The surface covered by this nanobody lay on endonuclease V from Hydrogenimonas. It took in the target's N-terminus, several neighbouring loops, short stretches of strand and one face of a helix, mixing hydrophobic side chains with glutamates and a few basic residues. Every structure and every statement about binding here came from computation rather than experiment.

Target sequence: MIFALDVCYRGGEAFSAAVGFSSFEARSPRIEYTDRSDIACNYIPGEFYRRELPAVVHLIERYRLEPELLIVDGYVTLDENGRAGFGYALYEYFEQRVPVIGVAKSRFGKISSLHELYRGGSRRPLYITAAGIEIEEAKEAIGKMHGPYRIPDILRYVDRLSRYECGEGKSLPPEKGGNQVT

Starting nanobody: QVQLVESGGGLVQPGGSLRLSCAASGFTISLYGMGWFRQDPGKEREFVAALGISAGSTAYADSVKGRFTISRDNAKNTLYLQMNNPKPEDTAVYYCARVIYSEASSSPSDVDYWGQGTQVTVSS

Predicted structure:
């Protein structure tokens, strides 16, 4: 199963969400998970993965997730020289067995146009990075995901799910396609 | 349009080796679950091997474990079946398959596209 992940932080806690779906053409998730954990590590500027990785790992281990591929909000690599971001730390956690795609909404540094993906007629790209899968294949995967806008519907859903658990959301988008959460 | 074209079938001696290839077109192989199935005349297609998106996401029929290896080359958009130490009971038509899921699947009902098949004959 493919999982999209997101984390929201509030009051020394992390609220993580994962949504699982069977293929990149899926209209809606088949399953969703939420988790709450304490932020145990000291903050180090520029090393956000120190906070994110323990939270995501806690969710993965709690529910014994066995992902075929992971999608994260943010970067796998931070620059053209391959400096590691959160997505790369997650790739290493799975011993490089599970491909990781990073989908960032904003440019970080001087990332090349190779990483730009335009969706939904938007004039602003998504910024795609990857490990364990080629960048052009990662861009194809995100490009074919369901939704009429820049950000795929499933990625919008997991973001709202994490924010709702964090106490920021009003309501979740309605589920589509008839699959049950299990 | 999605196409799967098998090649590399033929006659092989017991204890030898053979590699089947499946050239995929119309989709990117690394984004799908893939598999090999085989069929004797008058029988249902049986599972041989499957591959998911993640590395090490593989499944094998008990009859081929330790002898057959499924793999892919993403740059060539090609699926492989390495058949080591084949036995006469491995004689069949072998089919490449794309699965509707990201996981390795042993079920023919999870296949959305089939190849035309390639004959493998292991001499008795």
């Amino acid at each position: 199963m493919i999982f999209a992940l997101d984390v929201c932080y509030r009051g020394g806690e992390a609220f993580s969400a994962a949504v699982g779906f069977s293929s990149f053409e899926a209209r809606s998730p088949r399953i969703e998970y939420t988790d709450r954990s304490d932020i145990a590590c000291n903050y180090i500027p520029g090393e956000f993965y120190r906070r994110e990785l323990p939270a995501v790992v806690h969710l993965i281990e709690r529910y014994r997730l066995e992902p075929e591929l992971l999608i994260v909000d943010g970067y796998v690599t931070l620059d053209e020289n391959g400096r590691a971001g959160f997505g790369y730390a997650l790739y290493e956690y799975f011993e490089q067995r599970v491909p990781v795609i990073g989908v960032a909404k904003s440019r970080f540094g001087k990332i090349s146009s190779l990483h730009e993906l335009y969706r939904g007629g938007s004039r602003r790209p998504l910024y795609i990075t990857a490990a364990g899968i080629e960048i052009e294949e990662a861009k194809e995967a995100i490009g074919k995901m369901h939704g009429p806008y820049r950000i795929p519907d499933i990625l919008r859903y997991v973001d709202r799910l994490s924010r709702y658990e964090c106490g920021e959301g009003k309501s979740l988008p309605p589920e589509k396609g008839g699959n049950q959460v299990t | 349009q999605v196409q799967l074209v098998e090649s590399g079938g033929g006659l092989v001696q017991p204890g030898g080796s053979l590699r089947l290839s499946c050239a995929a077109s119309g989709f990117t192989i690394s984004l799908y679950g893939m598999g090999w199935f085989r069929q004797d005349p008058g029988k249902e297609r049986e599972f041989v091997a499957a591959l998911g998106i993640s590395a090490g996401s593989t499944a094998y029929a008990d009859s081929v474990k330790g002898r057959f290896t499924i793999s892919r080359d993403n740059a060539k958009n090609t699926l492989y079946l390495q058949m080591n130490n084949p036995k006469p009971e491995d004689t069949a038509v072998y089919y490449c398959a794309r699965v509707i899921y990201s996981e390795a699947s042993s079920s023919p009902s999870d296949v959305d596209y089939w190849g035309q098949g390639t004959q493998v004959t292991v001499s008795s």

Residues are numbered sequentially along each chain, not by an antibody scheme. In the starting model, the binder's CDR1 lay against target Phe24, Glu25 and the helix carrying Glu137, Glu140, Ala141 and Lys144. CDR2 covered target Glu68, Leu69, Arg97 and Val98, while CDR3 reached Met1, Ile2, Ser22 and Glu68. Each round made one substitution in the current lead, beginning with this design.

In round 1, once S102V was made, the predicted interaction with the target was severely undermined. Binder Ser102, in CDR3, had hydrogen-bonded to the backbone of target Met1, packed against Ile2 and Glu68, and formed a backbone-to-backbone hydrogen bond with Ser22. Valine replaced the hydroxyl with a branched, nonpolar side chain, and no reliable pose emerged. Losing the bond to Met1 may have mattered in this background, but there were no new contacts to inspect.

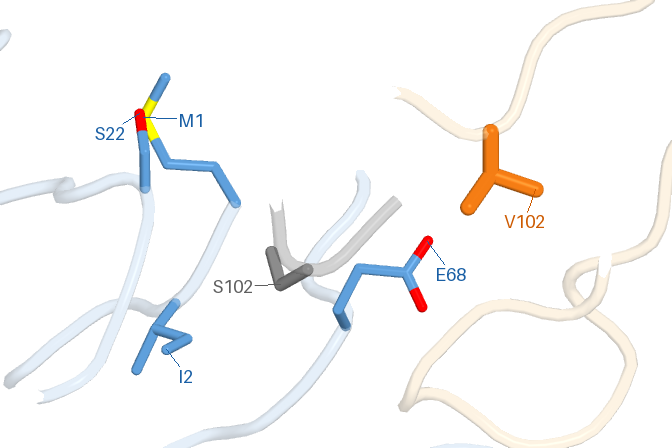
S102V overlaid on the earlier pose by target Met1, Ile2, Ser22 and Glu68, with the old side chain gray, the new one orange and target residues blue. Here and below, any dashes link polar atoms that lie close in one sampled model; a bond that most other predictions lack is treated as absent in the text.

In round 2, the modelled interface after S54Y was far less stable. Binder Ser54, in CDR2, had hydrogen-bonded to target Glu68 through both backbone and side chain, and rested against Glu68 and Val98. The tyrosine variant could not be placed with confidence. Its ring probably needed more room than the site offered and would have held the hydroxyl too far out to replace serine's.

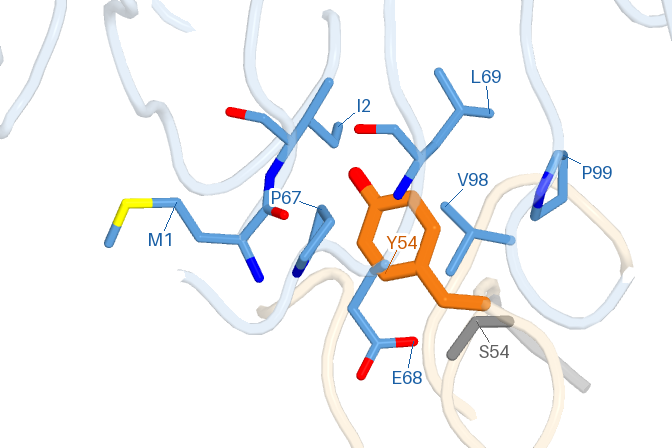
S54Y overlaid on the earlier pose, near target Glu68, Leu69, Val98 and Pro99.

In round 3, L31I made the nanobody a much poorer predicted binder than the current lead. Binder Leu31, in CDR1, had packed against target Phe24, Glu140 and Ala141, and isoleucine left the binding mode uncertain. The two residues are the same size, but isoleucine branches closer to the backbone, which suggested that shape mattered here beyond hydrophobicity alone.

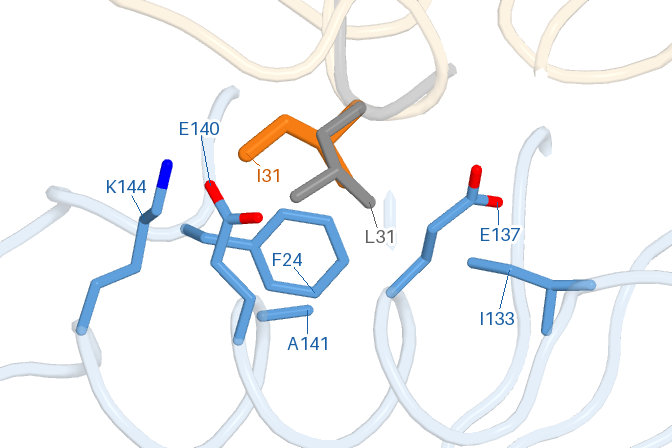
L31I overlaid on the earlier pose, near target Phe24, Glu140 and Ala141.

Round 4 introduced S106P, and the binder's computed hold on the target loosened. Neither residue at this CDR3 position made consistent contact with the target. Elsewhere, binder Tyr32 gained packing against target Glu25, but binder Ser102 lost its hydrogen bonds to Met1 and Ser22 and its packing against Ile2. Proline restricts the backbone and may have shifted the loop that presented Ser102.

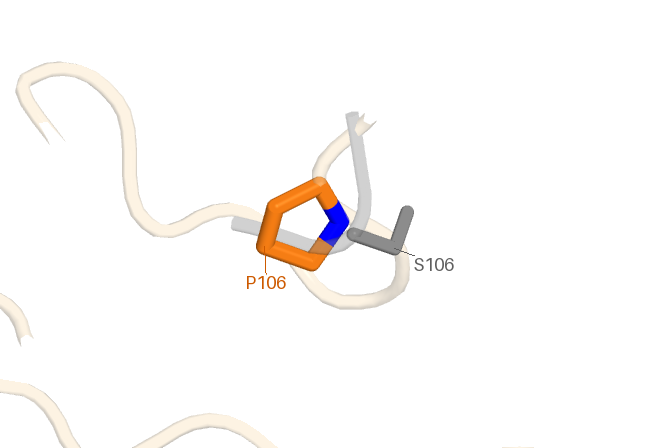
S106P with the old binder overlaid on the new pose and no target residue close enough to draw.

In round 5, V99N was predicted to leave the nanobody a better binder than the current lead. Binder position 99, at the start of CDR3, had no persistent target contact as either valine or asparagine, so the contacts did not explain the gain. The polar amide may have influenced how the loop sat. V99N was carried forward.

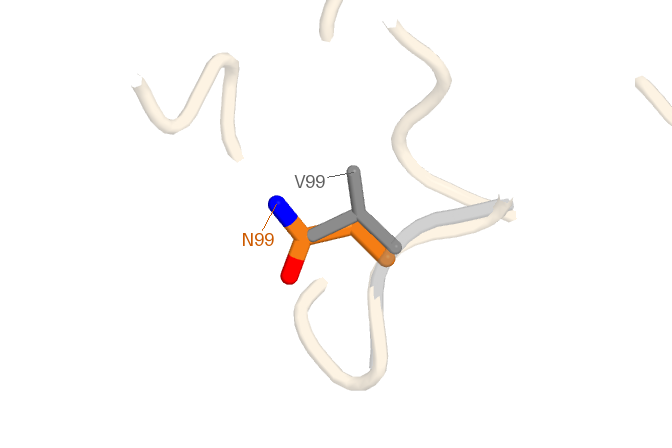
V99N, with no target residue close enough to draw.

In round 6, T28E greatly weakened the predicted interaction. Binder Thr28, in CDR1, had packed against target Glu137 and hydrogen-bonded to Glu140. The glutamate variant yielded no dependable pose. It would have replaced a short hydrogen-bond donor with a longer, negatively charged side chain beside those acidic residues, making repulsion a likely contributor.

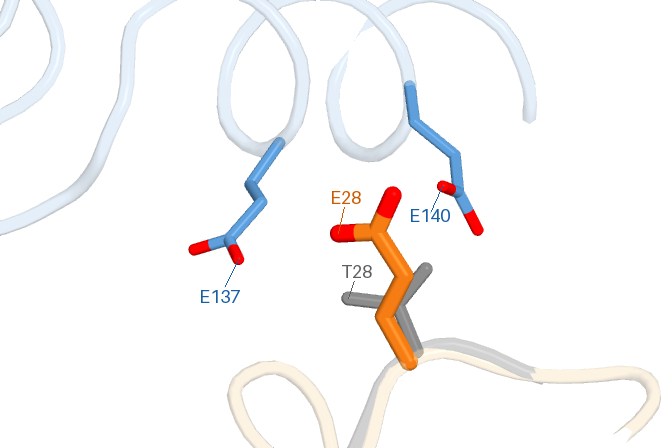
T28E overlaid on the earlier pose, beside target Glu137 and Glu140.

In round 7, the interface after T28N was expected to be much less stable. Asparagine is neutral and can donate hydrogen bonds, yet this variant also lacked a convincing pose. Charge alone therefore could not account for both results at binder position 28. Threonine's compact shape and the placement of its hydroxyl seemed to suit target Glu137 and Glu140.

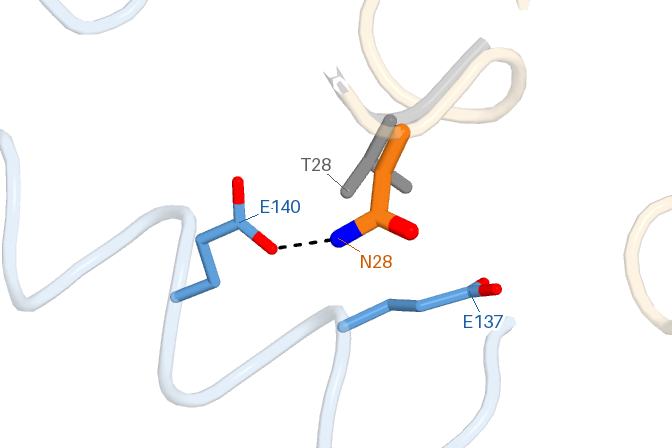
T28N beside target Glu137 and Glu140.

In round 8, S54Q gave a far poorer predicted binder than the current lead. Binder Gln54 still packed against target Glu68 and now reached Arg97, packing on it and hydrogen-bonding to its backbone, but serine's bonds to Glu68 and contact with Val98 were gone. Binder Ile53 lost its backbone bond to Glu68, and Ala55 lost both its backbone bond and its packing with Arg97.

Binder Ile53 did gain packing on target Ile2, and binder Ser102 a hydrogen bond to target Glu68, though binder Glu103 now sat close to that like-charged residue. The longer side chain appeared to have displaced CDR2, costing more than the new contacts returned.

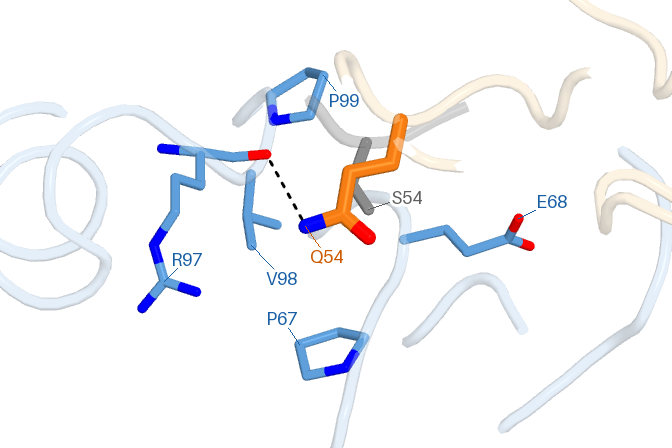
S54Q among target Glu68, Arg97, Val98 and Pro99.

Round 9 introduced D110Y, and the modelled hold on the target was neither appreciably tighter nor looser. Neither aspartate nor tyrosine at this CDR3 position engaged the target steadily, which probably explained why so large a change in size and charge mattered so little. The current lead kept Asp110.

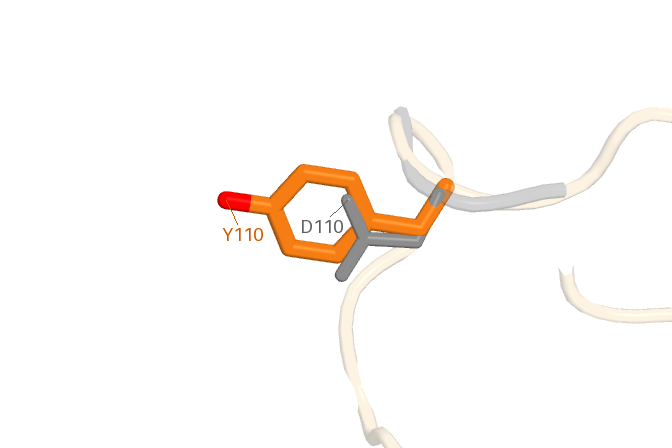
D110Y, with no target residue close enough to draw.

In round 10, A55E was predicted to leave the nanobody a much poorer binder. Like alanine, glutamate at this CDR2 position packed against target Arg97 and kept the backbone-to-backbone hydrogen bond with it, so the contacts offered no explanation. No salt bridge to the arginine appeared, and the carboxylate may have paid a cost for partial burial without finding a partner.

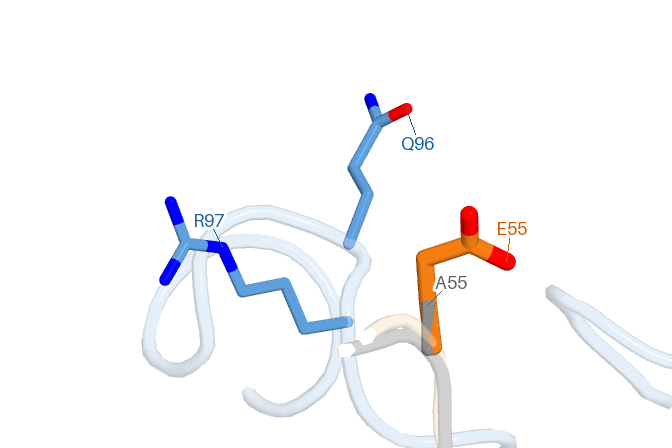
A55E beside target Gln96 and Arg97.

In round 11, once S54L was made, the computed interaction was badly undermined, and no trustworthy pose remained. Leucine might have suited target Val98 chemically, but it could not reproduce binder Ser54's side-chain hydrogen bond to Glu68. Aromatic, polar and aliphatic replacements had now all fared poorly, and all were larger than serine. This pointed to a confined site that favored a short hydroxyl side chain.

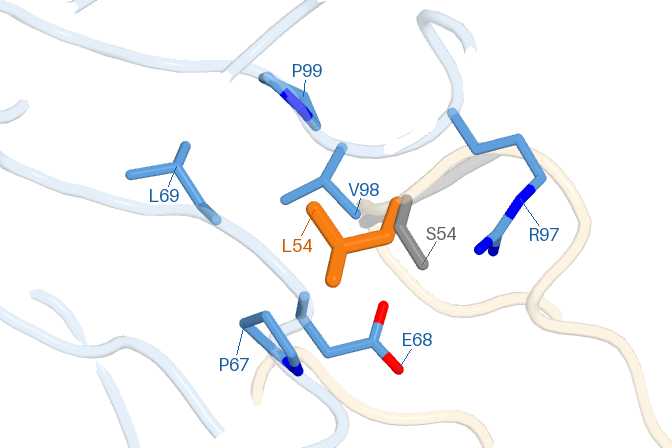
S54L overlaid on the earlier pose, near target Glu68, Arg97 and Val98.

In round 12, the predicted interface after I53V was far less stable. Binder Ile53, in CDR2, had packed against target Glu68 and Leu69 and made a backbone hydrogen bond to Glu68. Valine kept all of these, so the contacts did not account for the drop. With one carbon fewer, it may have filled the space less completely.

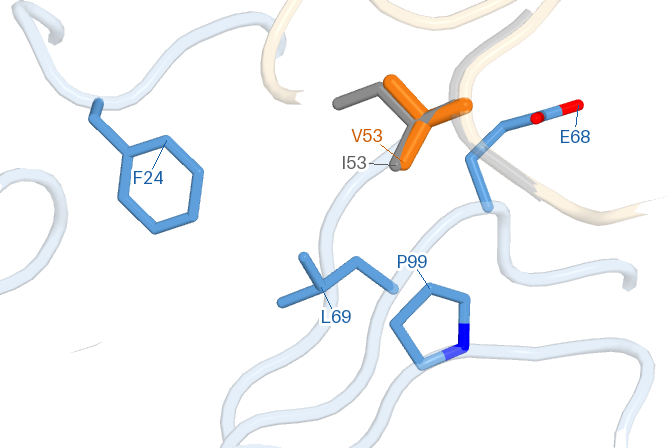
I53V near target Phe24, Glu68, Leu69 and Pro99.

In round 13, I53R made the nanobody a much poorer predicted binder than the current lead. Arginine could in principle have paired with target Glu68, but the variant settled into no reliable pose. Isoleucine had lain against Leu69 as well, and a long, charged side chain probably fitted that nonpolar setting badly.

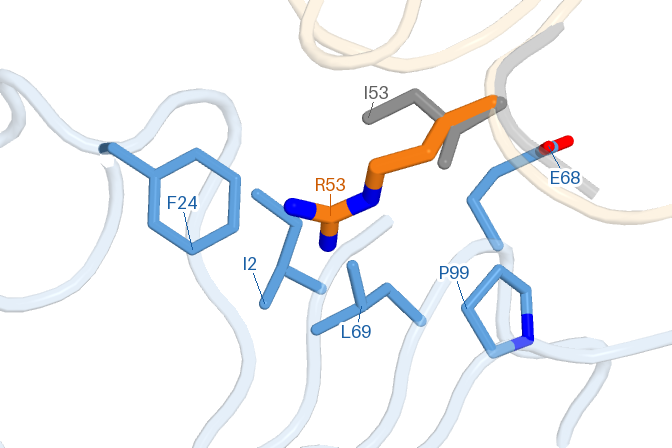
I53R overlaid on the earlier pose, near target Ile2, Phe24, Glu68 and Leu69.

Round 14 introduced I53L, and the binder's computed hold on the target tightened. Binder Leu53 preserved the backbone hydrogen bond to target Glu68 and the packing against Glu68 and Leu69, and it also reached Ile2. Moving the branch point outward apparently let the same nonpolar volume fit the surface better. I53L joined V99N in the current lead.

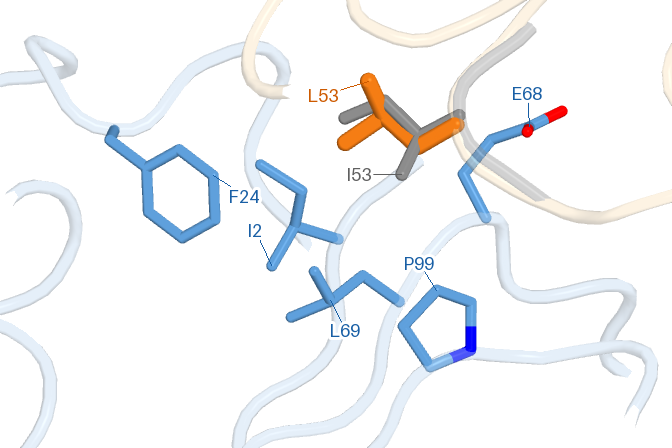
I53L among target Ile2, Phe24, Glu68 and Leu69.

In round 15, S102V, now made on the V99N/I53L background, was predicted to leave the nanobody a better binder. Binder Val102 gave up serine's hydrogen bond to target Met1 but kept the backbone bond with Ser22, and it packed against Met1 and Ser22 as well as Ile2 and Glu68. Binder Leu53 exchanged its contact with target Ile2 for one with Phe24. Binder Glu103 gained a hydrogen bond to Ser22 and stopped packing on Met1, while binder Tyr32 lost packing against Glu25.

The same substitution had fared very badly in round 1, so its value depended on context. Asn99, Leu53 or both may have let the loops accommodate valine, but no variant separated their roles. S102V was carried forward.

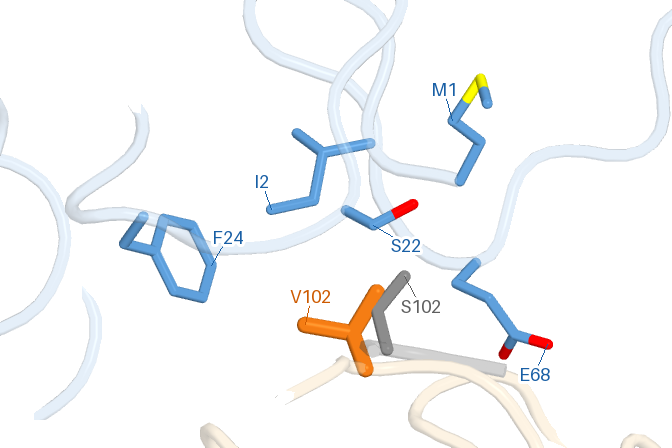
S102V among target Met1, Ile2, Ser22, Phe24 and Glu68.

In round 16, L53D sharply undermined the predicted interaction. Binder Leu53 had been packing against target Phe24, Glu68 and Leu69, with its backbone hydrogen-bonded to Glu68, whereas the aspartate variant had no credible pose. A short carboxylate would likely have removed that hydrophobic packing and put negative charge beside Glu68.

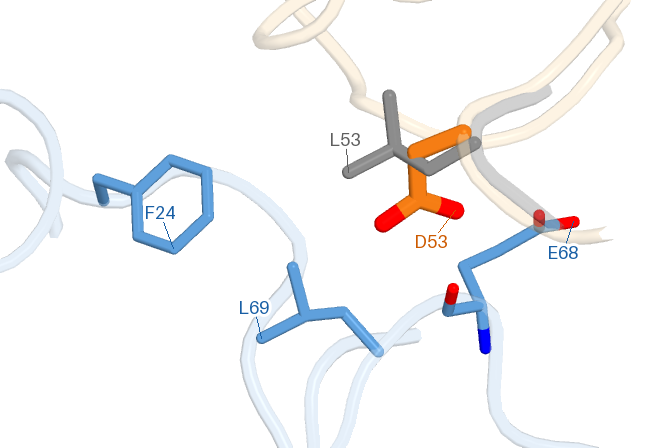
L53D overlaid on the earlier pose, near target Phe24, Glu68 and Leu69.

The best design overall was I53L/V99N/S102V. It had a confidently modelled interface and was predicted to bind far better than the starting nanobody.

Final nanobody: QVQLVESGGGLVQPGGSLRLSCAASGFTISLYGMGWFRQDPGKEREFVAALGLSAGSTAYADSVKGRFTISRDNAKNTLYLQMNNPKPEDTAVYYCARNIYVEASSSPSDVDYWGQGTQVTVSS

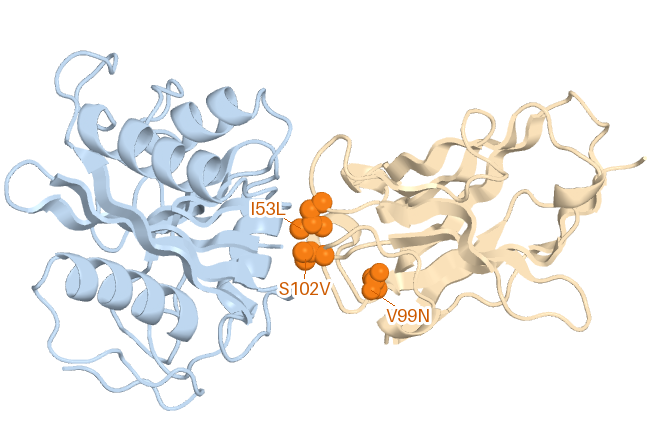
The final complex, with the target pale blue, the binder pale orange and the side chains that differ from the start as orange spheres.

Taken together, the predictions favored closely fitted nonpolar side chains on the target's hydrophobic patches and short hydroxyl side chains at its glutamates. Binder Leu31 suited target Phe24 and Ala141, and binder Leu53 suited Phe24 and Leu69, with leucine preferred to isoleucine at both positions. Binder Val102 suited target Met1, Ile2 and Ser22, but was favored only with Leu53 and Asn99 present. Binder Thr28 was the preferred partner for target Glu137 and Glu140, as were Ser54 for Glu68 and Ala55 for Arg97. Hydrogen bonds from binder Ser30 to Glu137, Tyr32 to Lys144 and Ser57 to Glu68 also persisted, although those positions were never varied.

The predictions disfavored larger side chains at binder position 54, glutamate or asparagine at 28, glutamate at 55, and smaller or charged residues at 53. Away from direct contact, they favored asparagine at 99, tolerated tyrosine at 110 and argued against proline at 106.